Side-chain replacements in a nanobody designed against ribonuclease P protein subunit p14

Target, ribonuclease P protein subunit p14: MPAPATTYERIVYKNPSEYHYMKVRLEFQDGGVGLNAAQFKQLLISALKELFGEVDAALPLDVLTYEEKTLSAILRICSSGLVKLWSSLTLLGSYKGKNCAFRVIQVSPFLLALSGNSRELVLN

Starting nanobody: QVQLVESGGGSVQAGGSLRLSCAASGSVRIILAAGWYRQAPGKQRELVAAIFIDGRTKYADFVKGRFTISRDNAKNTVYLQMNSLKPEDTAVYYCKALILTTHLTTGDNQYWGQGTQVTVSS

In silico complex, binder last:
């Protein structure tokens, strides 16, 4: 006999946040390489795929804003993918043979990102 | 404030073993991810191995089978067991970690160690 639908529905409706937002900047050690928005998103997906495989690289990830001049973006990632994305960006060390690193400026469940001391990170 | 300190490097003959340690001290709540990198003279820094909070590990292709990354959350320490060492493994080894701190900080939660030299003689 299948379990009552009430238990399943109660669990689903109690998920508190569906997405998290990250403000990030890609920095190169020596000059750099220009990236357009598509190349920037592909870099993020590739970083996830390299460390976590193709299933996790298919998690919903959006580049909401991108400034090509500064290599800066606001990202949206499903909350279950936040730590994986954050870890992948932290461990990224090069792009097209050039040393680089991501700076993660802010992480928030709200797009208006600057209320730092009340923010929580969900680790599951 | 958080510091990462590597230890366990040294000189060893080809075929030998070394165990590197990377200890995080200070306002550490938990290490979310950590990796070992190496850089030989005249070469770019490259990822050797990584370990994540969920226990998954990743190794560079050149390492497969010889090195094992592990972690001890109670000691806030990450290890690299290096077996069957070859002269081409000679490099400075660096630890990098993503660390959630116990109180509010303004940084990006990324930390590097100072590096430890590994020298493998033929």
């Amino acid at each position: 006999m299948p379990a009552p639908a009430t238990t399943y529905e109660r669990i689903v409706y109690k998920n508190p946040s569906e997405y998290h937002y990250m403000k990030v900047r890609l920095e190169f050690q020596d000059g750099g390489v220009g990236l357009n928005a598509a190349q920037f998103k592909q870099l993020l997906i590739s970083a996830l795929k390299e460390l976590f495989g193709e299933v996790d690289a298919a998690l919903p990830l959006d580049v909401l804003t991108y400034e090509e001049k500064t290599l800066s973006a606001i990202l949206r990632i499903c909350s279950s993918g936040l730590v994986k994305l954050w870890s992948s960006l932290t461990l990224l060390g090069s792009y097209k043979g050039k040393n680089c690193a991501f700076r993660v400026i802010q992480v928030s469940p709200f797009l208006l990102a600057l209320s730092g001391n009340s923010r929580e990170l969900v680790l599951n | 404030q958080v510091q990462l300190v590597e230890s366990g490097g040294g000189s060893v003959q080809a075929g030998g073993s070394l165990r590197l340690s990377c200890a995080a001290s200070g306002s550490v709540r938990i290490i979310l991810a950590a990796g070992w990198y190496r850089q030989a003279p005249g070469k770019q820094r490259e990822l050797v191995a990584a370990i994540f909070i969920d226990g998954r590990t990743k190794y560079a292709d050149f390492v497969k089978g010889r090195f094992t990354i592990s972690r001890d959350n109670a000691k806030n320490t990450v290890y690299l067991q290096m077996n069957s060492l070859k002269p081409e493994d000679t490099a400075v080894y660096y630890c990098k970690a993503l660390i959630l701190t116990t109180h509010l900080t303004t940084g990006d939660n990324q930390y590097w160690g100072q590096g430890t030299q590994v020298t493998v003689s033929s």

The site centred on a target helix bearing Trp86, Ser87, Thr90 and Leu91, flanked by the helical residues Glu50 to Asp56 and a strand running from Ala101. Numbering is sequential along each chain and follows no antibody scheme. In the starting binder, Phe52 of CDR2 lay against target Leu51, Phe52, Ser87 and Leu91. CDR1 met target Trp86 and Ser87, CDR3 covered Trp86, Thr90 and part of the strand, and framework Tyr37 hydrogen-bonded to the backbone of target Leu91.

All structures and outcomes were computed, and none was measured in an experiment. Each trial was made from, and compared with, the best design so far, called the working design.

Trial 1. L32F+K96S was predicted to be severely damaging. Binder Leu32 had rested against target Trp86, while binder Lys96 had contacted target Thr90 and hydrogen-bonded to its backbone. The variant could not be placed reliably. Serine was probably too short to keep that bond, and phenylalanine may have crowded the tryptophan, but the two effects were not separated.

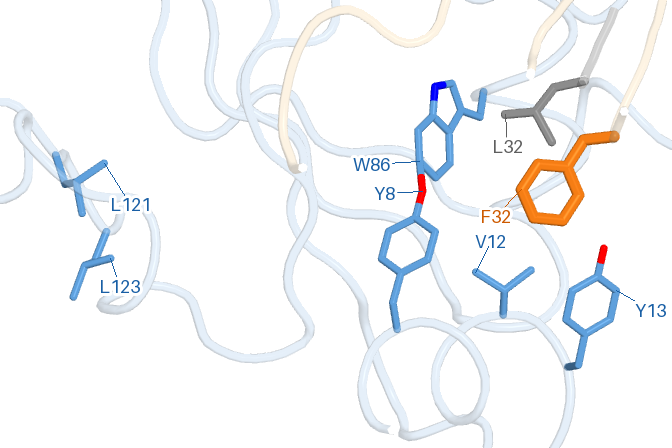
L32F near target Trp86, Tyr8 and Val12, with the old side chain gray, the new one orange and target residues blue. Dashes in these pictures mark polar contacts in a single prediction; the description keeps to bonds found in a majority of the models.

Trial 2. A33S+F52I+A97L+Q110K gave a large predicted loss. Binder Ala33 and Phe52 had shared target Ser87, and binder Gln110 had hydrogen-bonded to the backbone of target Phe102, whereas Ala97 had only grazed the target. No dependable pose emerged. Removing the broad ring at binder position 52 from its largely hydrophobic patch was one plausible cause.

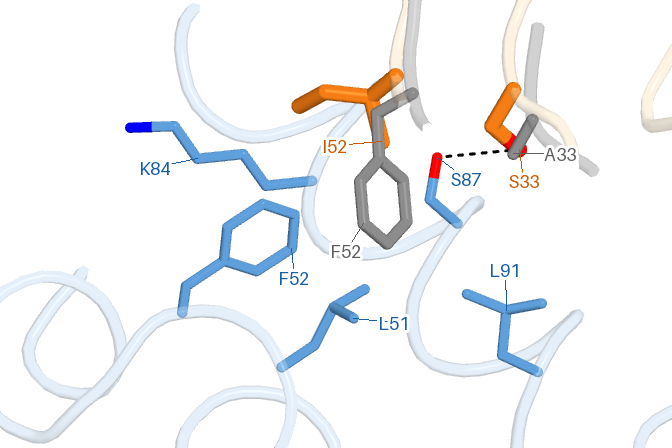
F52I and A33S with target Leu51, Phe52, Ser87 and Leu91.

Trial 3. A33G+R56Y was predicted to be strongly damaging. Binder Arg56 had lain against target Phe52 and formed a salt bridge with target Asp56, although near the like-charged Lys84. Tyrosine could not supply that salt bridge, and glycine removed the methyl group that had met target Ser87. Either may have mattered, but the new pose was too uncertain to tell.

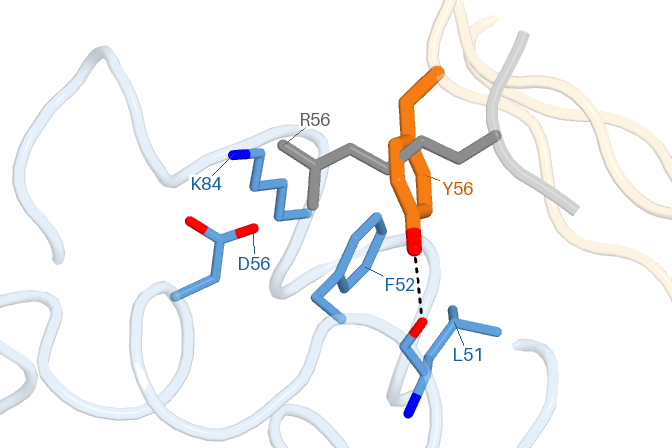
R56Y with target Phe52, Asp56 and Lys84.

Trial 4. K96L+A97P produced a predicted loss. Binder Leu96 lacked the amine that had bonded to the backbone of target Thr90 and only brushed Thr90 and Leu91. The binder shifted: its Trp112 reached target Ala101, but its Asp108, Asn109 and Gln110 lost packing. Proline may also have distorted the base of CDR3.

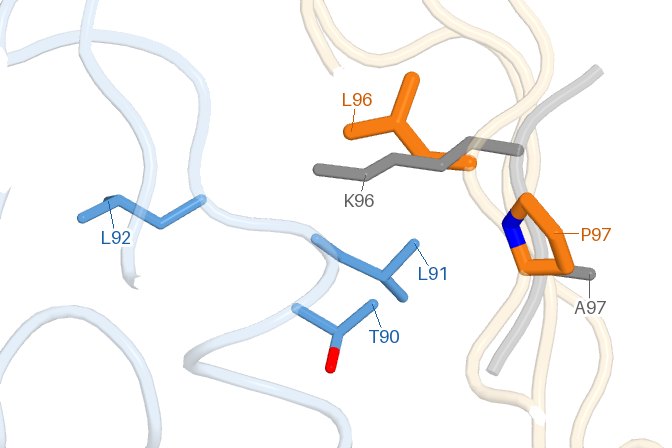
K96L and A97P beside target Thr90, Leu91 and Leu92.

Trial 5. K58N+T102S+L104P+T105F was predicted to be advantageous and became the working design. Binder Thr105 had made no stable contact, whereas Phe105, in a shifted pose, lay against target Trp86, Val107 and Leu123. Binder Asn58 kept the hydrogen bond to the backbone of target Glu50, Pro104 grazed target Trp86, and Ser102 made no lasting contact. The added hydrophobic packing was the likeliest explanation, although it was not tested alone.

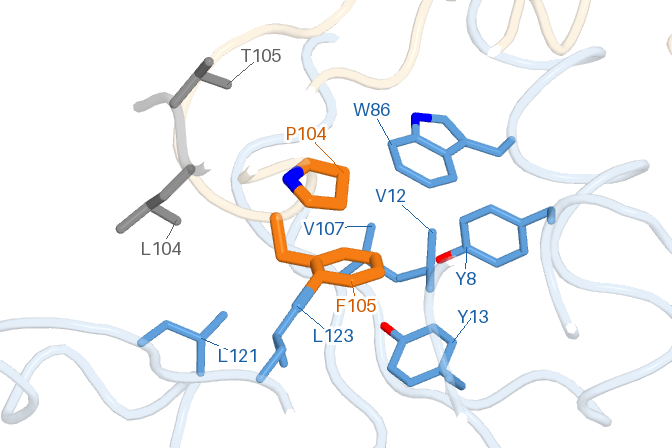
T105F and L104P near target Trp86, Val107 and Leu123, with the old binder superposed on the new pose.

Trial 6. N58K+H103G+P104G+F105P led to a predicted loss. Binder Pro105 still met target Trp86 but no longer Val107 or Leu123, and binder Leu100 lost its packing against Trp86. Lys58 made the same contacts as Asn58, which pointed to CDR3, where the smaller ring covered less surface and the glycines may have loosened the loop.

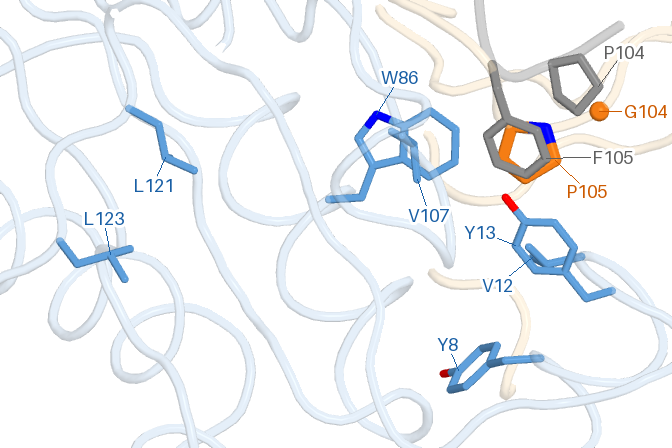
F105P and P104G near target Trp86, Val107 and Leu123.

Trial 7. A34Y+N109T yielded a predicted gain, and both replacements were carried forward. Binder Tyr34 lightly touched target Leu91, where alanine had made no stable contact, while binder Thr109 met target Trp86 less closely than asparagine had. Elsewhere, binder Ile30 gained packing with target Tyr8 and binder Ala33 lost it with target Ser87. These contacts did not clearly explain the gain.

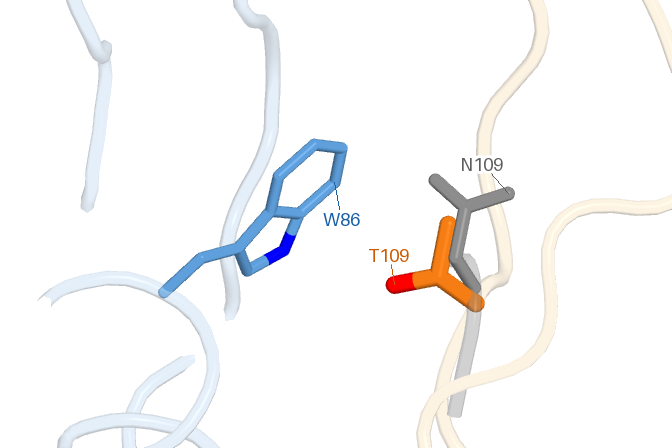
N109T beside target Trp86.

Trial 8. Y34R+I53L was predicted to be damaging. Binder Arg34 lost the light contact with target Leu91, binder residue 53 moved from target Tyr8 to Val83, and binder Ile30 also left Tyr8. Reduced cover of that ring, or a charge introduced near a hydrophobic surface, may have outweighed the restored packing of binder Ala33 with target Ser87.

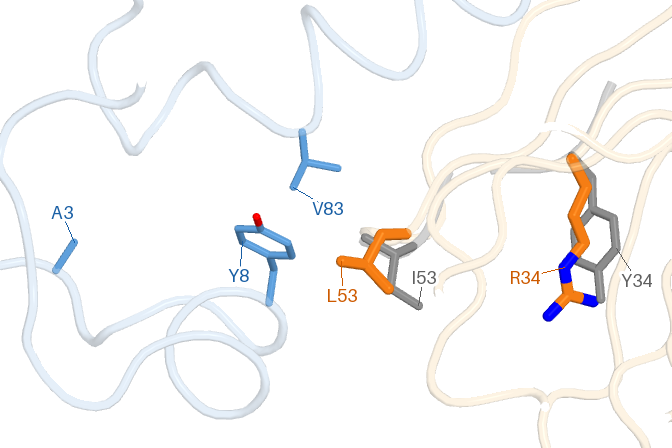
I53L and Y34R with target Ala3, Tyr8 and Val83.

Trial 9. F52Y+L100D brought a large predicted loss. Binder Leu100 had lain against target Trp86, and binder Phe52 against the patch around target Leu51 and Leu91. The variant had no reliable pose. Both replacements put polar groups at mostly nonpolar contacts, where shedding water was probably costly, especially for a carboxylate.

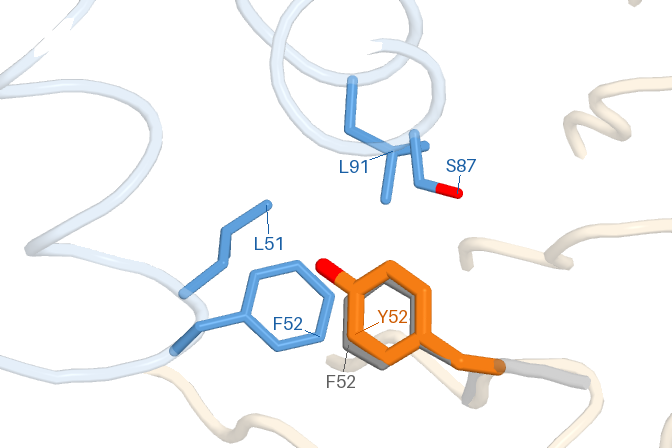
F52Y with target Leu51, Phe52, Ser87 and Leu91, the variant superposed on the earlier pose.

Trial 10. F52I+L98F+L100I+P104E was predicted to be highly damaging. Binder Leu98 and Leu100 had both contacted target Trp86, and binder Phe52 had covered the neighbouring patch. No trustworthy new contacts could be assigned. These three positions stayed hydrophobic, suggesting that shape also mattered, although exchanging Pro104 for a flexible, charged residue could have contributed.

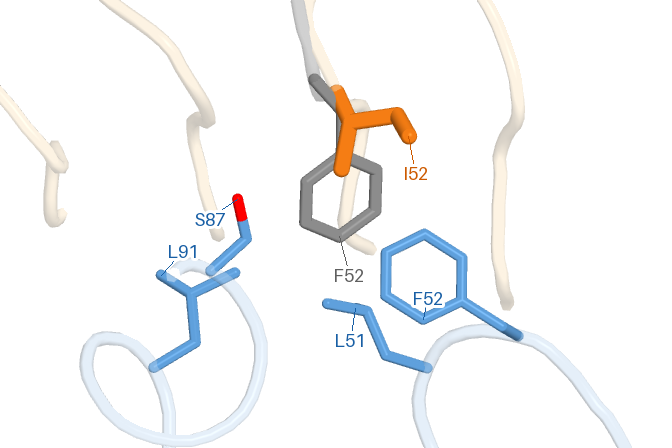
F52I among target Leu51, Phe52, Ser87 and Leu91.

Trial 11. I31V+F52D+I53R+L100D resulted in a large predicted loss. Binder Ile31 had no stable contact, but the other replacements put charges where the binder had packed against target Phe52, Tyr8 and Trp86, respectively. The pose became uncertain, plausibly because these aromatic surfaces had lost their nonpolar partners.

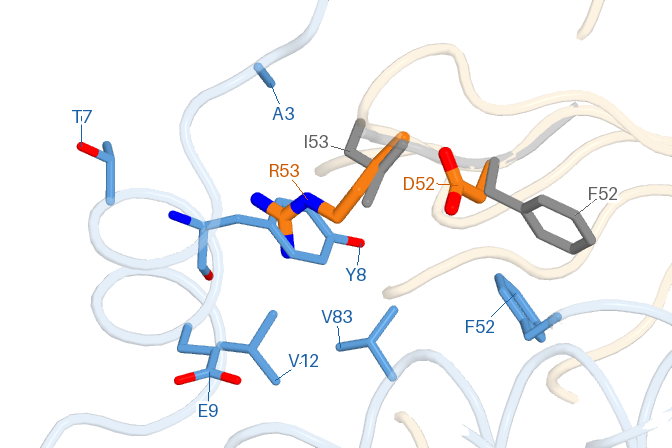
F52D and I53R near target Tyr8, Phe52 and Val83, the variant superposed on the earlier pose.

Trial 12. For I30A+F52M+N58K+T109N, the predicted loss was large. Binder Met52 retained target Leu51, Phe52 and Leu91 but not Ser87, and binder residues 30 and 53 both left target Tyr8. A salt bridge from binder Lys58 to target Glu50 and packing of binder Asn109 against target Trp86 did not compensate. Flexible methionine may have filled the patch less well than a flat ring.

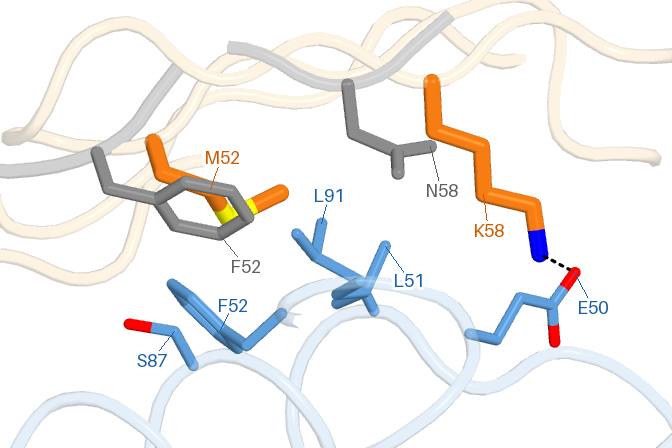
F52M and N58K with target Glu50, Leu51, Phe52, Ser87 and Leu91.

Trial 13. Y34T+L100F was predicted to be advantageous and was adopted into the working design. Binder Phe100 contacted target Trp86 as leucine had, perhaps with a better fit between rings, and Thr34 grazed target Leu91 as tyrosine had. Binder Phe105 gained target His20 and Ser108, and binder Gln110 gained a hydrogen bond to target Thr90. Some contacts lapsed, including binder Leu32 with Trp86 and Ile53 with Tyr8, so the gain may have reflected broader resettling of the loops.

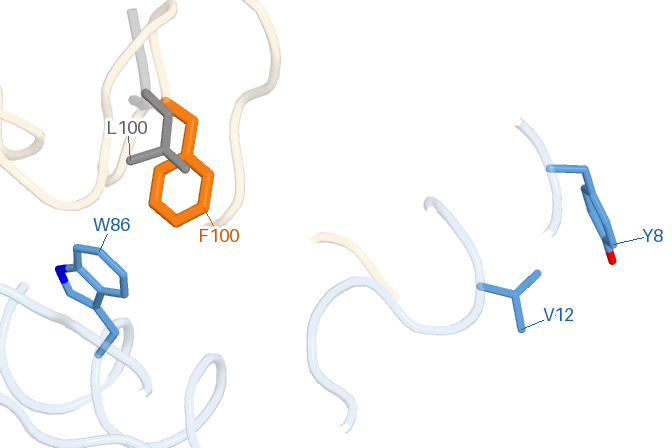
L100F near target Trp86, Tyr8 and Val12.

Trial 14. L32R+T106K was predicted to be severely damaging. Binder Leu32 had rested against target Val83, whereas binder Thr106 had only skimmed target Ile105. The variant could not be positioned with confidence. Both replacements brought long, positively charged side chains to aliphatic surfaces, with position 32 apparently having more packing to lose.

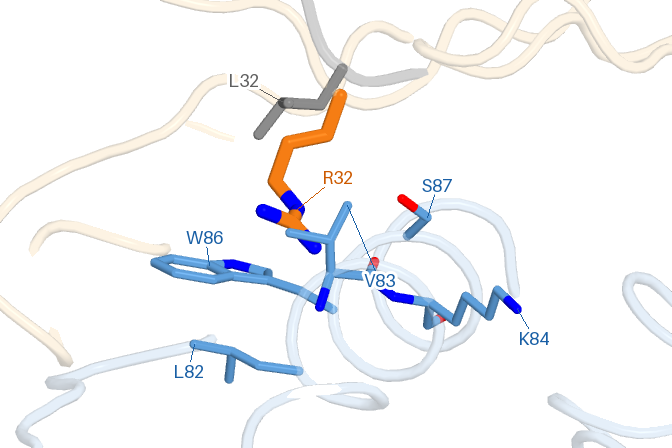
L32R near target Val83, Lys84 and Trp86, the variant superposed on the earlier pose.

Trial 15. F52L+F105D caused a large predicted loss. Binder Leu52 kept only target Phe52. Binder Phe105 had contacted target His20, Trp86, Val107, Ser108 and Pro109, with a main-chain hydrogen bond to Val107, but Asp105 held none of these. Binder Leu98 and Thr109 also lost packing, suggesting that one or both rings had steadied the wider interface.

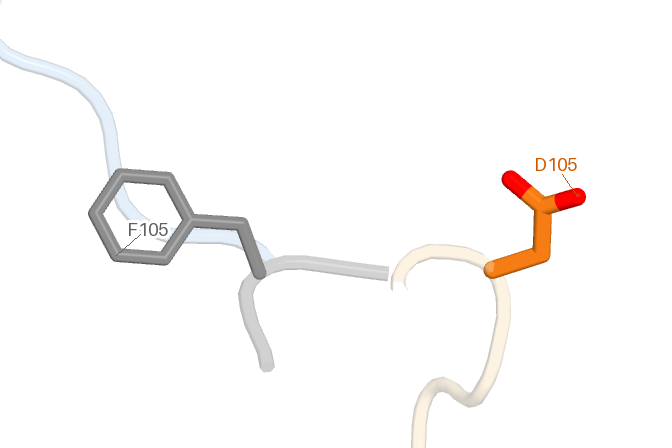
F105D, with the old binder superposed on the new pose and no target residue near enough to draw.

Trial 16. F105T+Q110F was predicted to be strongly damaging. Binder Thr105 made no stable contact. Binder Phe110 still lay against target Thr90 but lacked the glutamine's hydrogen bonds to Thr90 and the Phe102 backbone. A salt bridge gained between binder Asp108 and target Arg103 did not offset this. A ring at the polar position apparently could not substitute for one removed from the hydrophobic position.

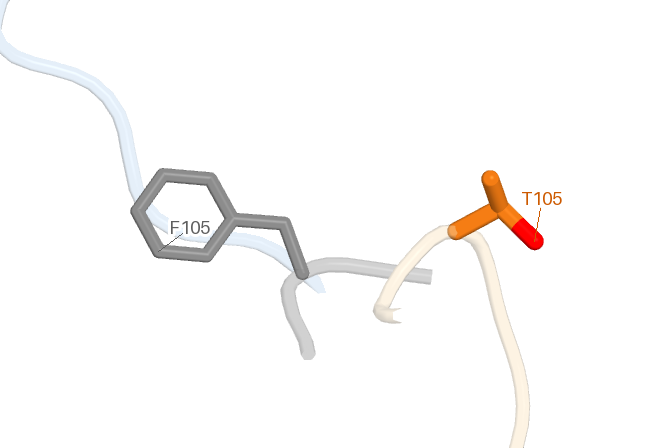
F105T, with the old binder overlaid on the new pose and no target residue within drawing range.

The best design came from trial 13 and differed from the start by A34T+K58N+L100F+T102S+L104P+T105F+N109T. It represented a large predicted gain over the starting nanobody, with a confidently modelled interface.

Final nanobody: QVQLVESGGGSVQAGGSLRLSCAASGSVRIILATGWYRQAPGKQRELVAAIFIDGRTNYADFVKGRFTISRDNAKNTVYLQMNSLKPEDTAVYYCKALIFTSHPFTGDTQYWGQGTQVTVSS

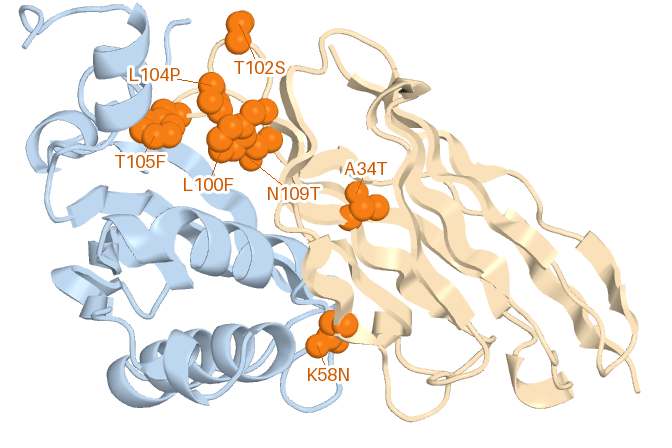
The final complex, with the target pale blue, the binder pale orange and side chains that differ from the start as orange spheres.

Overall, the predictions favored aromatic and aliphatic cover of the target helix from Val83 to Leu91 and its flanks. Binder Phe52 occupied the patch formed by target Leu51, Phe52, Ser87 and Leu91, while binder Leu98, Phe100 and Phe105 surrounded target Trp86, with Phe105 extending to the strand at Val107. Binder Leu32 and the small Ala33 covered target Val83 and Ser87. Around this core, the predictions favored polar binder side chains able to reach specific partners: Lys96 and Gln110 for target Thr90, Arg56 for target Asp56, and a hydrogen-bond donor at position 58 for the backbone of target Glu50.

The predictions disfavored every variant that replaced binder Phe52 or Phe105, put a charge at the nonpolar positions 32 or 100, or removed the polar groups of Arg56, Lys96 or Gln110. Because replacements were always made in combination, these preferences remained inferences for any single position.